# Nanobody variants against an EthD domain-containing protein

The target is an EthD domain-containing protein from the fungal group saccharomyceta, and the sequence shown may be one domain of it.

Target sequence: MAFSILIFIYRKAGVTPEDFRTHCQTKLVPLHKEIAGEHYALSHTAHYIQRTEGPKVDGNTKRNPTTPATVFMGTQADADWEAIAILEFRDQAHFQAYLGLMMVPENAARIAETEGVVIDNSKTTIVAVGATEVNKKD

The binder is a nanobody (VHH), numbered sequentially along its chain rather than by an antibody scheme.

Starting sequence: QVQLVESGGGLVQAGGSLRLSCAASGSISSINAMGWYRQAPGKERELVAAIYISSDIPYYADSVKGRFTISRDNAKNTVYLQMNSLKPEDTAVYYCAAQIIATRRFYWGQGTQVTVSS

Backbone model:
């Protein structure tokens, strides 16, 4: 039975949204592929929040003082994450093999060094997806 | 900022059992996972078992599944490794480890020797 995780990722203050995305895609994703090898996820989908650049305003957050999110409902504080990633695995055993490789101390150190350039891990959240429902236009 | 104290190692005959303990102190709220790694002479340190503090979800290496059980005492900030059906290849120094949320860094205990005689 398919097993998926959802990750909320936060950008370090002082790193631009463009530099964050570029580093994640060109440095961090390839490193995960290298470390995981045959146990890499079947798919990795990353969604980066849309931001614009503007003047510093009181409604913006400390992380994004000049780079507010495009928000249709909610506050800037509600939208302070930078990316949502979804990883899909064949089953829980496939995920556990991947996790075991990520928890090897040398591998964990390489990942932490690479992601620490752009990611603020103090709020990183990784959870299992319980159910997935797809509703399509008829 | 996290201190880990292991105990429970020793010498045991093949097929026997041991229980390791690891007590954590310091900045405990910053811990993502606690677990056990082992290192045999001439080999790299390898993950044996871990438990995620927020959910109590365990992880086991394939080589120990069904023989080892990791558990946690919430009140004492202590994790245990129950090692059953021990084999000579389980002989190693066992290290308690705690992984920190913000940095992914590991704090390590001093290690405790487990020796399984044939």
């Amino acid at each position: 039975m398919a097993f998926s995780i959802l990750i909320f990722i936060y950008r370090k203050a002082g790193v631009t949204p463009e530099d964050f995305r570029t580093h994640c895609q060109t440095k961090l994703v390839p490193l995960h592929k290298e470390i995981a090898g045959e146990h890499y996820a079947l798919s990795h989908t990353a969604h980066y929040i849309q931001r614009t650049e503007g003047p510093k305003v009181d409604g913006n957050t400390k992380r994004n003082p000049t780079t507010p999110a495009t928000v249709f409902m909610g506050t800037q504080a509600d939208a302070d994450w930078e990316a949502i990633a979804i990883l899909e695995f064949r089953d829980q055993a496939h995920f556990q093999a991947y996790l075991g490789l990520m928890m090897v101390p040398e591998n964990a150190a390489r990942i932490a060094e690479t992601e620490g350039v752009v990611i603020d891990n103090s709020k990183t959240t990784i959870v299992a997806v319980g159910a997935t429902e797809v509703n399509k236009k008829d | 900022q996290v201190q880990l104290v292991e105990s429970g190692g020793g010498l045991v005959q093949a097929g026997g059992s041991l229980r390791l303990s690891c007590a954590a102190s310091g900045s405990i709220s910053s811990i993502n996972a606690m677990g056990w790694y082992r290192q045999a002479p001439g080999k790299e340190r390898e993950l044996v078992a871990a438990i995620y503090i927020s959910s109590d979800i365990p992880y086991y290496a394939d080589s120990v599944k069904g023989r080892f059980t990791i558990s946690r005492d919430n009140a004492k900030n202590t994790v245990y490794l129950q090692m059953n059906s021990l084999k000579p290849e389980d002989t190693a120094v066992y290290y308690c480890a705690a992984q920190i949320i913000a940095t992914r860094r590991f704090y390590w205990g001093q290690g405790t020797q487990v020796t399984v005689s044939s």

The site spans a helical stretch of the target, from Gln96 to Glu115, and a loop from Asn121 to Thr124. Initially, the binder's framework meets target Met103 and Pro105, its CDR2 loop meets Gln96 and Leu99, and its CDR3 loop reaches Met103, Ala108, Glu115 and Ser122.

All structures and outcomes here are computed predictions, not laboratory measurements. Each variant is made from the current lead, the best design so far, and compared with it. Every change is to the binder.

## 1. Arg104 to Tyr

The sequence containing Arg104 to Tyr, in CDR3, is predicted to bind much more loosely. Arg104 lies against target Glu115 and forms a salt bridge with it, which neutral Tyr cannot do. The variant has no reliably modelled placement, so the lost charge is only a plausible cause.

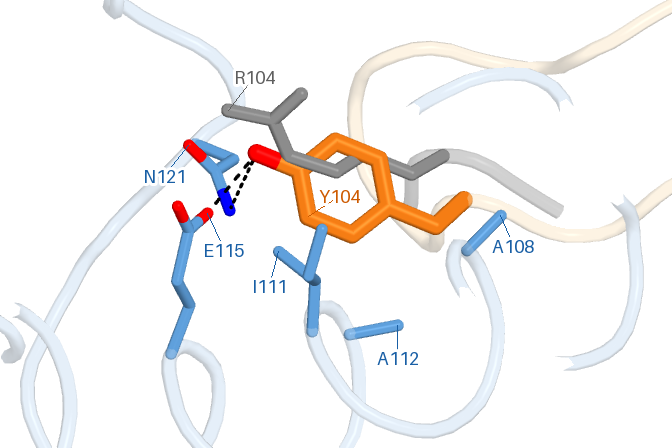
Arg104 to Tyr near target Ile111, Ala112 and Glu115, with the old side chain gray, the new one orange and target residues blue. The close-ups each come from a single predicted structure, whose polar contacts are dashed; the text goes by what most predictions agree on, which may be fewer bonds.

## 2. Gln99 to Arg

For Gln99 to Arg, in CDR3, the model expects binding to fall sharply. Gln99 rests against target Met103, while the variant's position on the target is uncertain. A longer, charged side chain may be hard to accommodate beside this nonpolar residue.

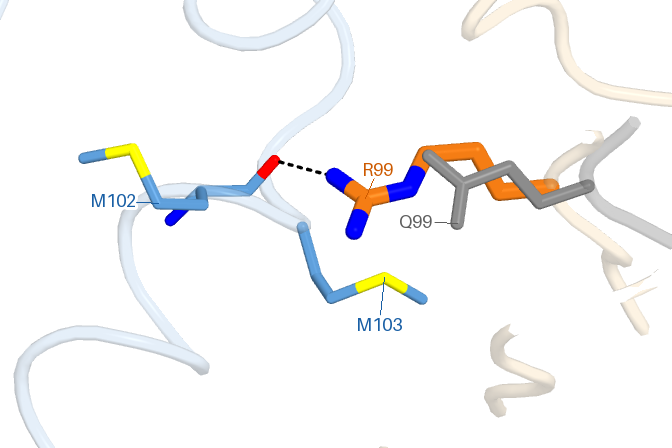
Gln99 to Arg beside target Met102 and Met103.

## 3. Arg104 to Trp

Arg104 to Trp is a large downgrade to predicted binding. No dependable binding geometry emerges. Trp offers a broad surface but no charge, again suggesting that aromatic bulk cannot replace the salt bridge to target Glu115.

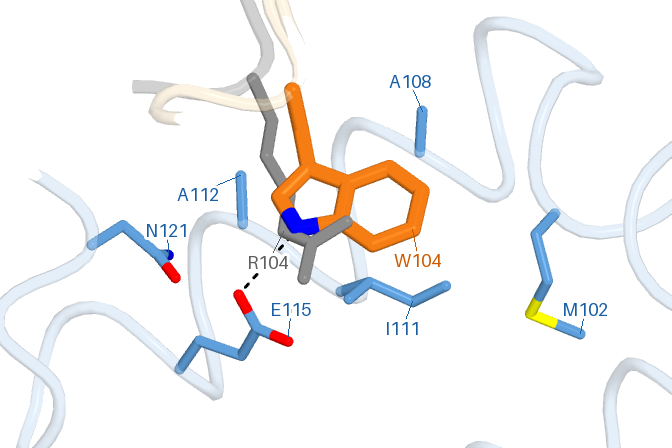
Arg104 to Trp near target Ile111, Ala112, Glu115 and Asn121.

## 4. Ile101 to Lys

The sequence containing Ile101 to Lys, in CDR3, is predicted to bind more tightly. Ile101 only grazes target Asn121 and Ser122, whereas Lys hydrogen-bonds to the backbone of Ser122 and Thr124. Its long reach and terminal amine probably suit the loop's carbonyl oxygens.

Binder Phe106 also gains contact with target Pro105, and binder Glu44 no longer sits close to the like-charged target Glu106. This variant becomes the current lead.

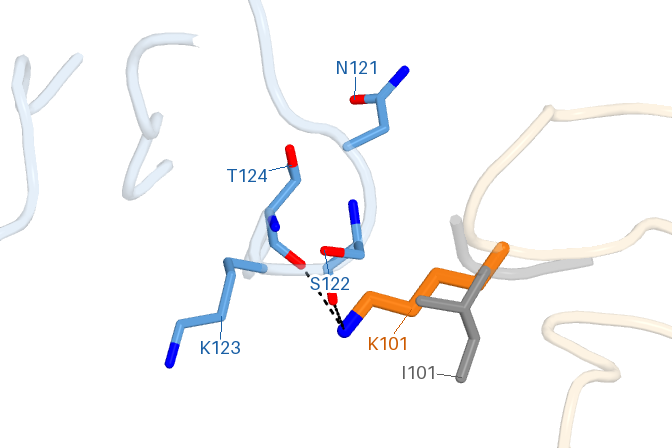
Ile101 to Lys beside target Asn121, Ser122, Lys123 and Thr124.

## 5. Ala102 to Leu and Phe106 to Trp

For Ala102 to Leu with Phe106 to Trp, both in CDR3, the model expects binding to fall. Leu keeps Ala's contact with target Ser122, but Trp touches only Met103, where Phe also reaches Pro105 and Ala108.

Binder Gln99 loses target Met103, Arg104 trades Ala112 for Asn121, and Arg105 picks up Ala112. The added bulk may shift CDR3, although neither change can be blamed individually.

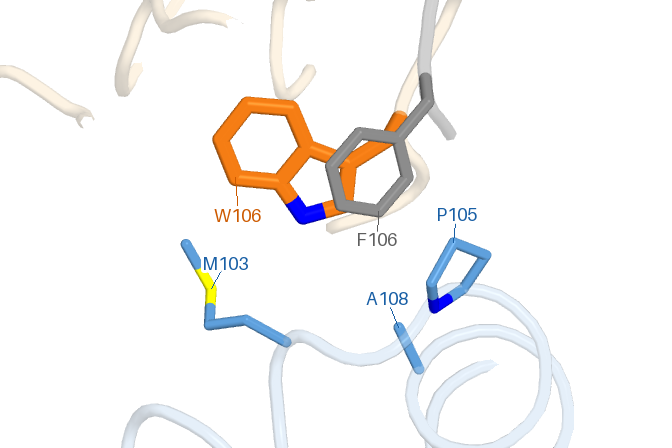
Phe106 to Trp near target Met103, Pro105 and Ala108.

## 6. Phe106 to Val

Phe106 to Val is a major downgrade to predicted binding. The Phe ring covers a nonpolar patch formed by target Met103, Pro105 and Ala108, and the variant cannot be placed with confidence. Val is also hydrophobic, but probably too short to span the patch.

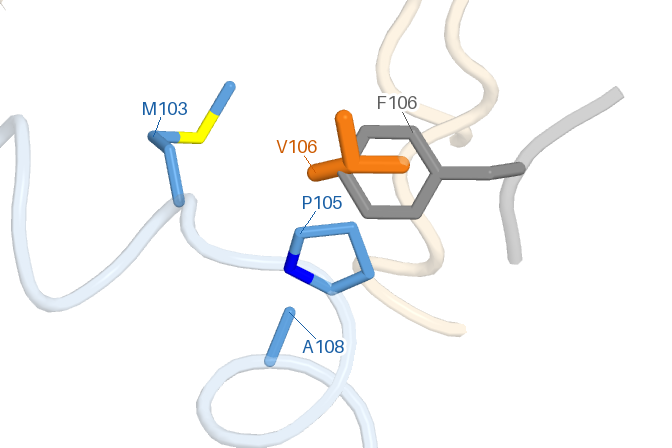
Phe106 to Val near target Met103, Pro105 and Ala108.

## 7. Lys101 to Tyr and Arg104 to Tyr

The sequence containing Lys101 to Tyr and Arg104 to Tyr is predicted to bind far more loosely. In the current lead, Lys101 bonds to the target loop's backbone, while Arg104 lies along Ile111, Ala112 and Glu115 and forms its salt bridge. Both positive charges disappear and the modelled complex is unreliable, leaving each change's share unknown.

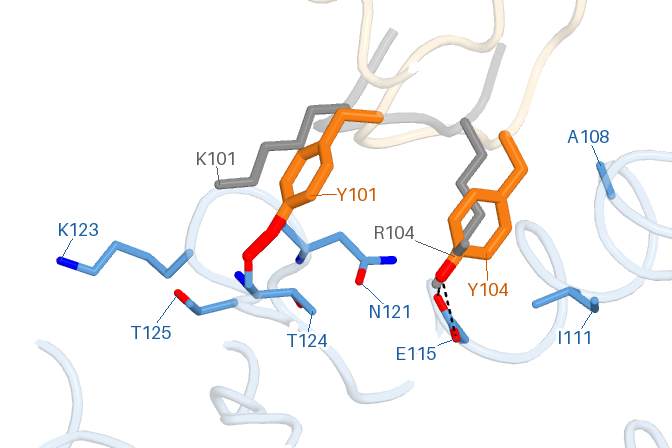
Lys101 to Tyr and Arg104 to Tyr near target Ile111, Glu115, Asn121 and Thr124.

## 8. Gln99 to Glu

For Gln99 to Glu, the model expects binding to fall. Glu is about the size of Gln but loses the contact with target Met103, suggesting that charge of either sign is unwelcome here.

Binder Arg104 gains target Asn121 but loses its packing against Ala112 and Glu115, and Phe106 loses Pro105. Binder Glu44 also returns to the vicinity of target Glu106.

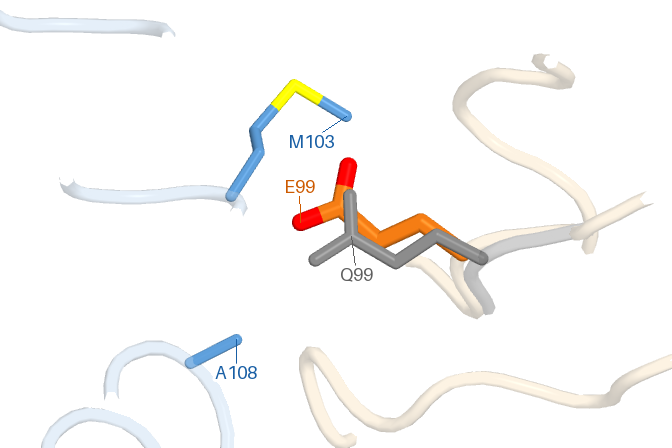
Gln99 to Glu near target Met103 and Ala108.

## 9. Arg104 to Tyr with Lys101 present

On the current lead, Arg104 to Tyr is a downgrade to predicted binding. Tyr keeps the contacts with target Ile111, Ala112 and Glu115, but a hydrogen bond to Glu115 replaces the salt bridge. Binder Ala33 gains target Met103, and the backbone of binder Pro58 bonds to target Gln96. These gains apparently do not offset the lost charge pair.

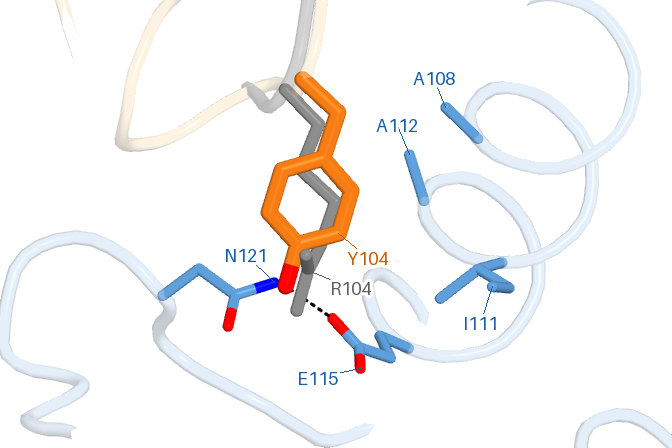
Arg104 to Tyr beside target Ile111, Ala112 and Glu115.

## 10. Arg104 to Pro and Phe106 to Met

The sequence containing Arg104 to Pro and Phe106 to Met is predicted to bind much more loosely. The model finds no convincing arrangement for it. Pro cannot form the salt bridge to target Glu115 and restricts the backbone, while Met removes the ring covering target Met103, Pro105 and Ala108. Either or both could be responsible.

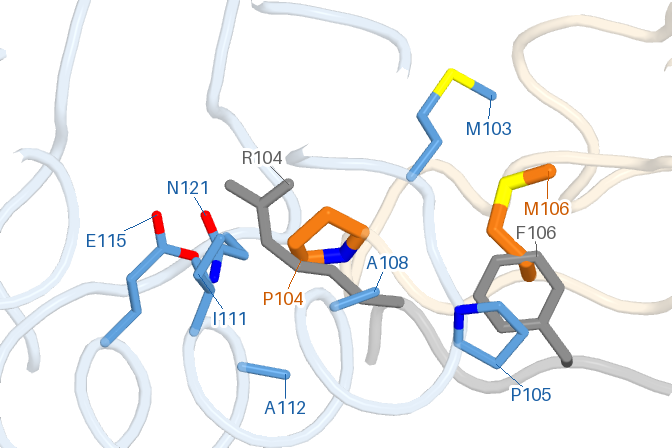
Arg104 to Pro and Phe106 to Met near target Met103, Pro105, Ala108 and Glu115.

## 11. Tyr52 to Trp

For Tyr52 to Trp, in CDR2, the model expects binding to rise. Tyr contacts target Leu99, whereas Trp reaches both Leu99 and Met103. The larger ring system probably buries more of this hydrophobic helix face. Trp52 joins Lys101 in the current lead.

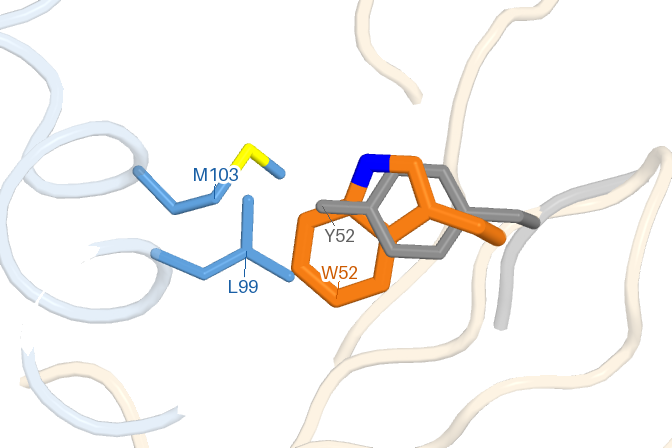
Tyr52 to Trp beside target Leu99 and Met103.

## 12. Ile57 to Val

Ile57 to Val, in CDR2, is an upgrade to predicted binding. Ile only brushes target Gln96, and the smaller Val makes no lasting contact with the target. The contacts do not explain the gain. Val57 is carried forward.

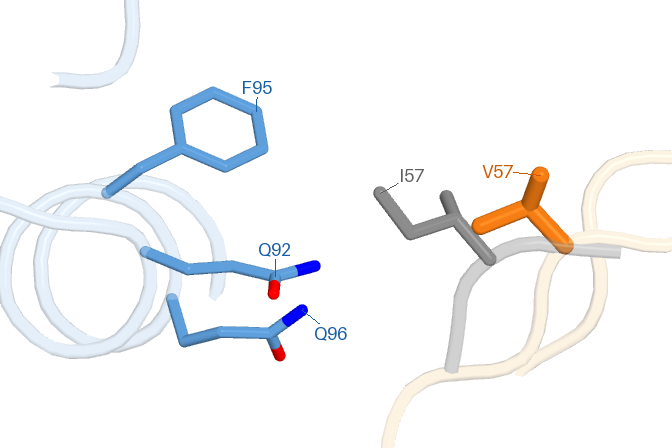
Ile57 to Val near target Gln92, Phe95 and Gln96.

## 13. Gln99 to Trp and Phe106 to Val

The sequence containing Gln99 to Trp and Phe106 to Val is predicted to bind far more loosely. Both original residues touch target Met103, with Phe106 also touching Pro105, and the variant has no trustworthy placement. Val106 alone was already strongly disfavored on an earlier lead, so the effect of Trp99 remains unclear.

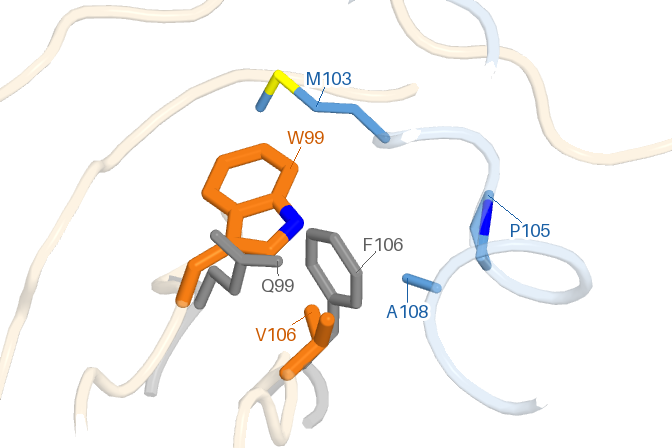
Gln99 to Trp and Phe106 to Val near target Met103, Pro105 and Ala108.

## 14. Arg104 to Tyr with Lys101, Trp52 and Val57 present

For Arg104 to Tyr in this background, the model expects binding to fall. Tyr retains target Ile111, Ala112 and Glu115, adds Asn121, and hydrogen-bonds to both Glu115 and Asn121. That a wider set of contacts still fares worse points again to the value of the salt bridge.

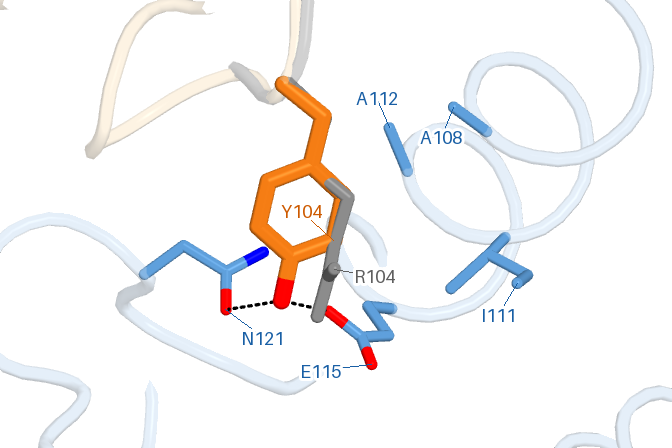
Arg104 to Tyr beside target Ile111, Ala112, Glu115 and Asn121.

## 15. Val57 to Asn and Ala102 to Val

Together, Val57 to Asn and Ala102 to Val are an upgrade to predicted binding. Neither Val nor Asn at position 57 engages the target consistently. Val102 keeps the contact with target Ser122, and its backbone gains a hydrogen bond to Asn121.

The branched side chain may steady CDR3 against the target loop, but no variant separates the two changes. Both enter the current lead.

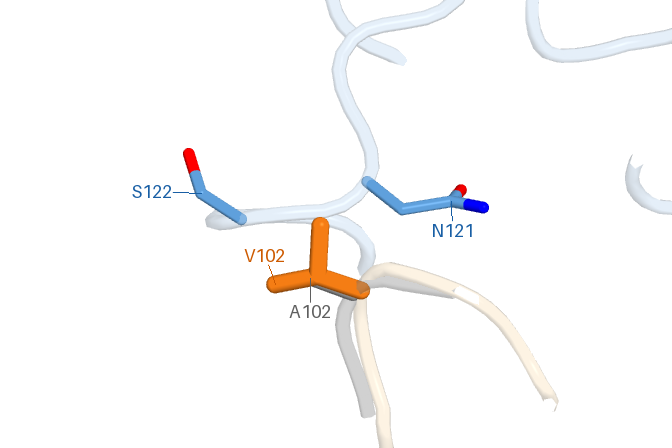
Ala102 to Val beside target Asn121 and Ser122.

## 16. Met34 to Thr

The sequence containing Met34 to Thr, in CDR1, is predicted to bind much more loosely. Neither residue makes a persistent target contact, so the interface offers no explanation. This position usually points into a nanobody's core, where a smaller, polar side chain might weaken support for the binding loops.

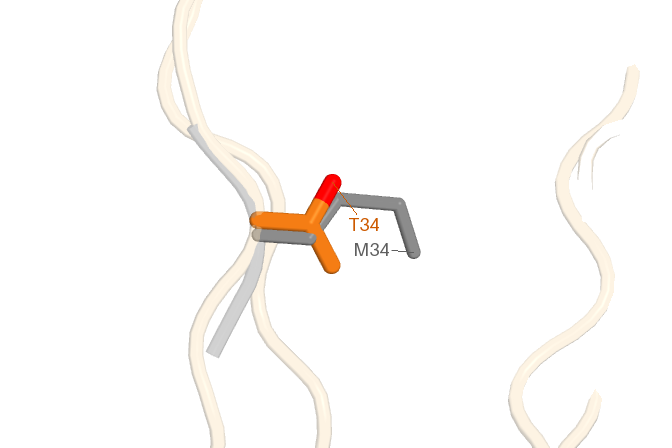
Met34 to Thr, with no target residue close enough to be drawn.

## Final design

The best design overall is variant 15, which differs from the start by Tyr52 to Trp, Ile57 to Asn, Ile101 to Lys and Ala102 to Val. Its interface is modelled with confidence, and its predicted binding is far better than that of the starting nanobody.

Final sequence: QVQLVESGGGLVQAGGSLRLSCAASGSISSINAMGWYRQAPGKERELVAAIWISSDNPYYADSVKGRFTISRDNAKNTVYLQMNSLKPEDTAVYYCAAQIKVTRRFYWGQGTQVTVSS

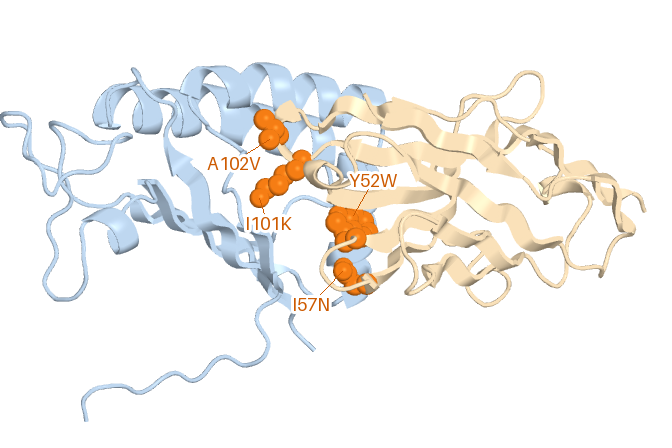
The whole final complex, with the target pale blue, the binder pale orange and side chains that differ from the start as orange spheres.

## What this target wants from a binder

The predictions favor nonpolar and aromatic cover for target Leu99, Met103 and Pro105, provided by binder Trp52 and Phe106, with neutral Gln99 alongside. Binder Tyr37 bonds to the Met103 backbone and joins Trp108 against Pro105, while Tyr59 meets Gln96 and Gly100. These last three binder positions were never varied.

At the polar end of the site, the predictions favor long, positive side chains: binder Arg104 for target Glu115, and Lys101 for the backbone of Ser122 and Thr124. Compact Val102 fits beside the same loop, although its benefit is not separated from that of Asn57.

The changes to avoid are neutral replacements for binder Arg104, even ones that add contacts, a charge at position 99, and a small side chain at 106. Trp and Met at 106 appear only in disfavored pairs, so Phe remains the best-supported choice. The predictions also favor keeping Met34, despite its lack of direct contact with the target.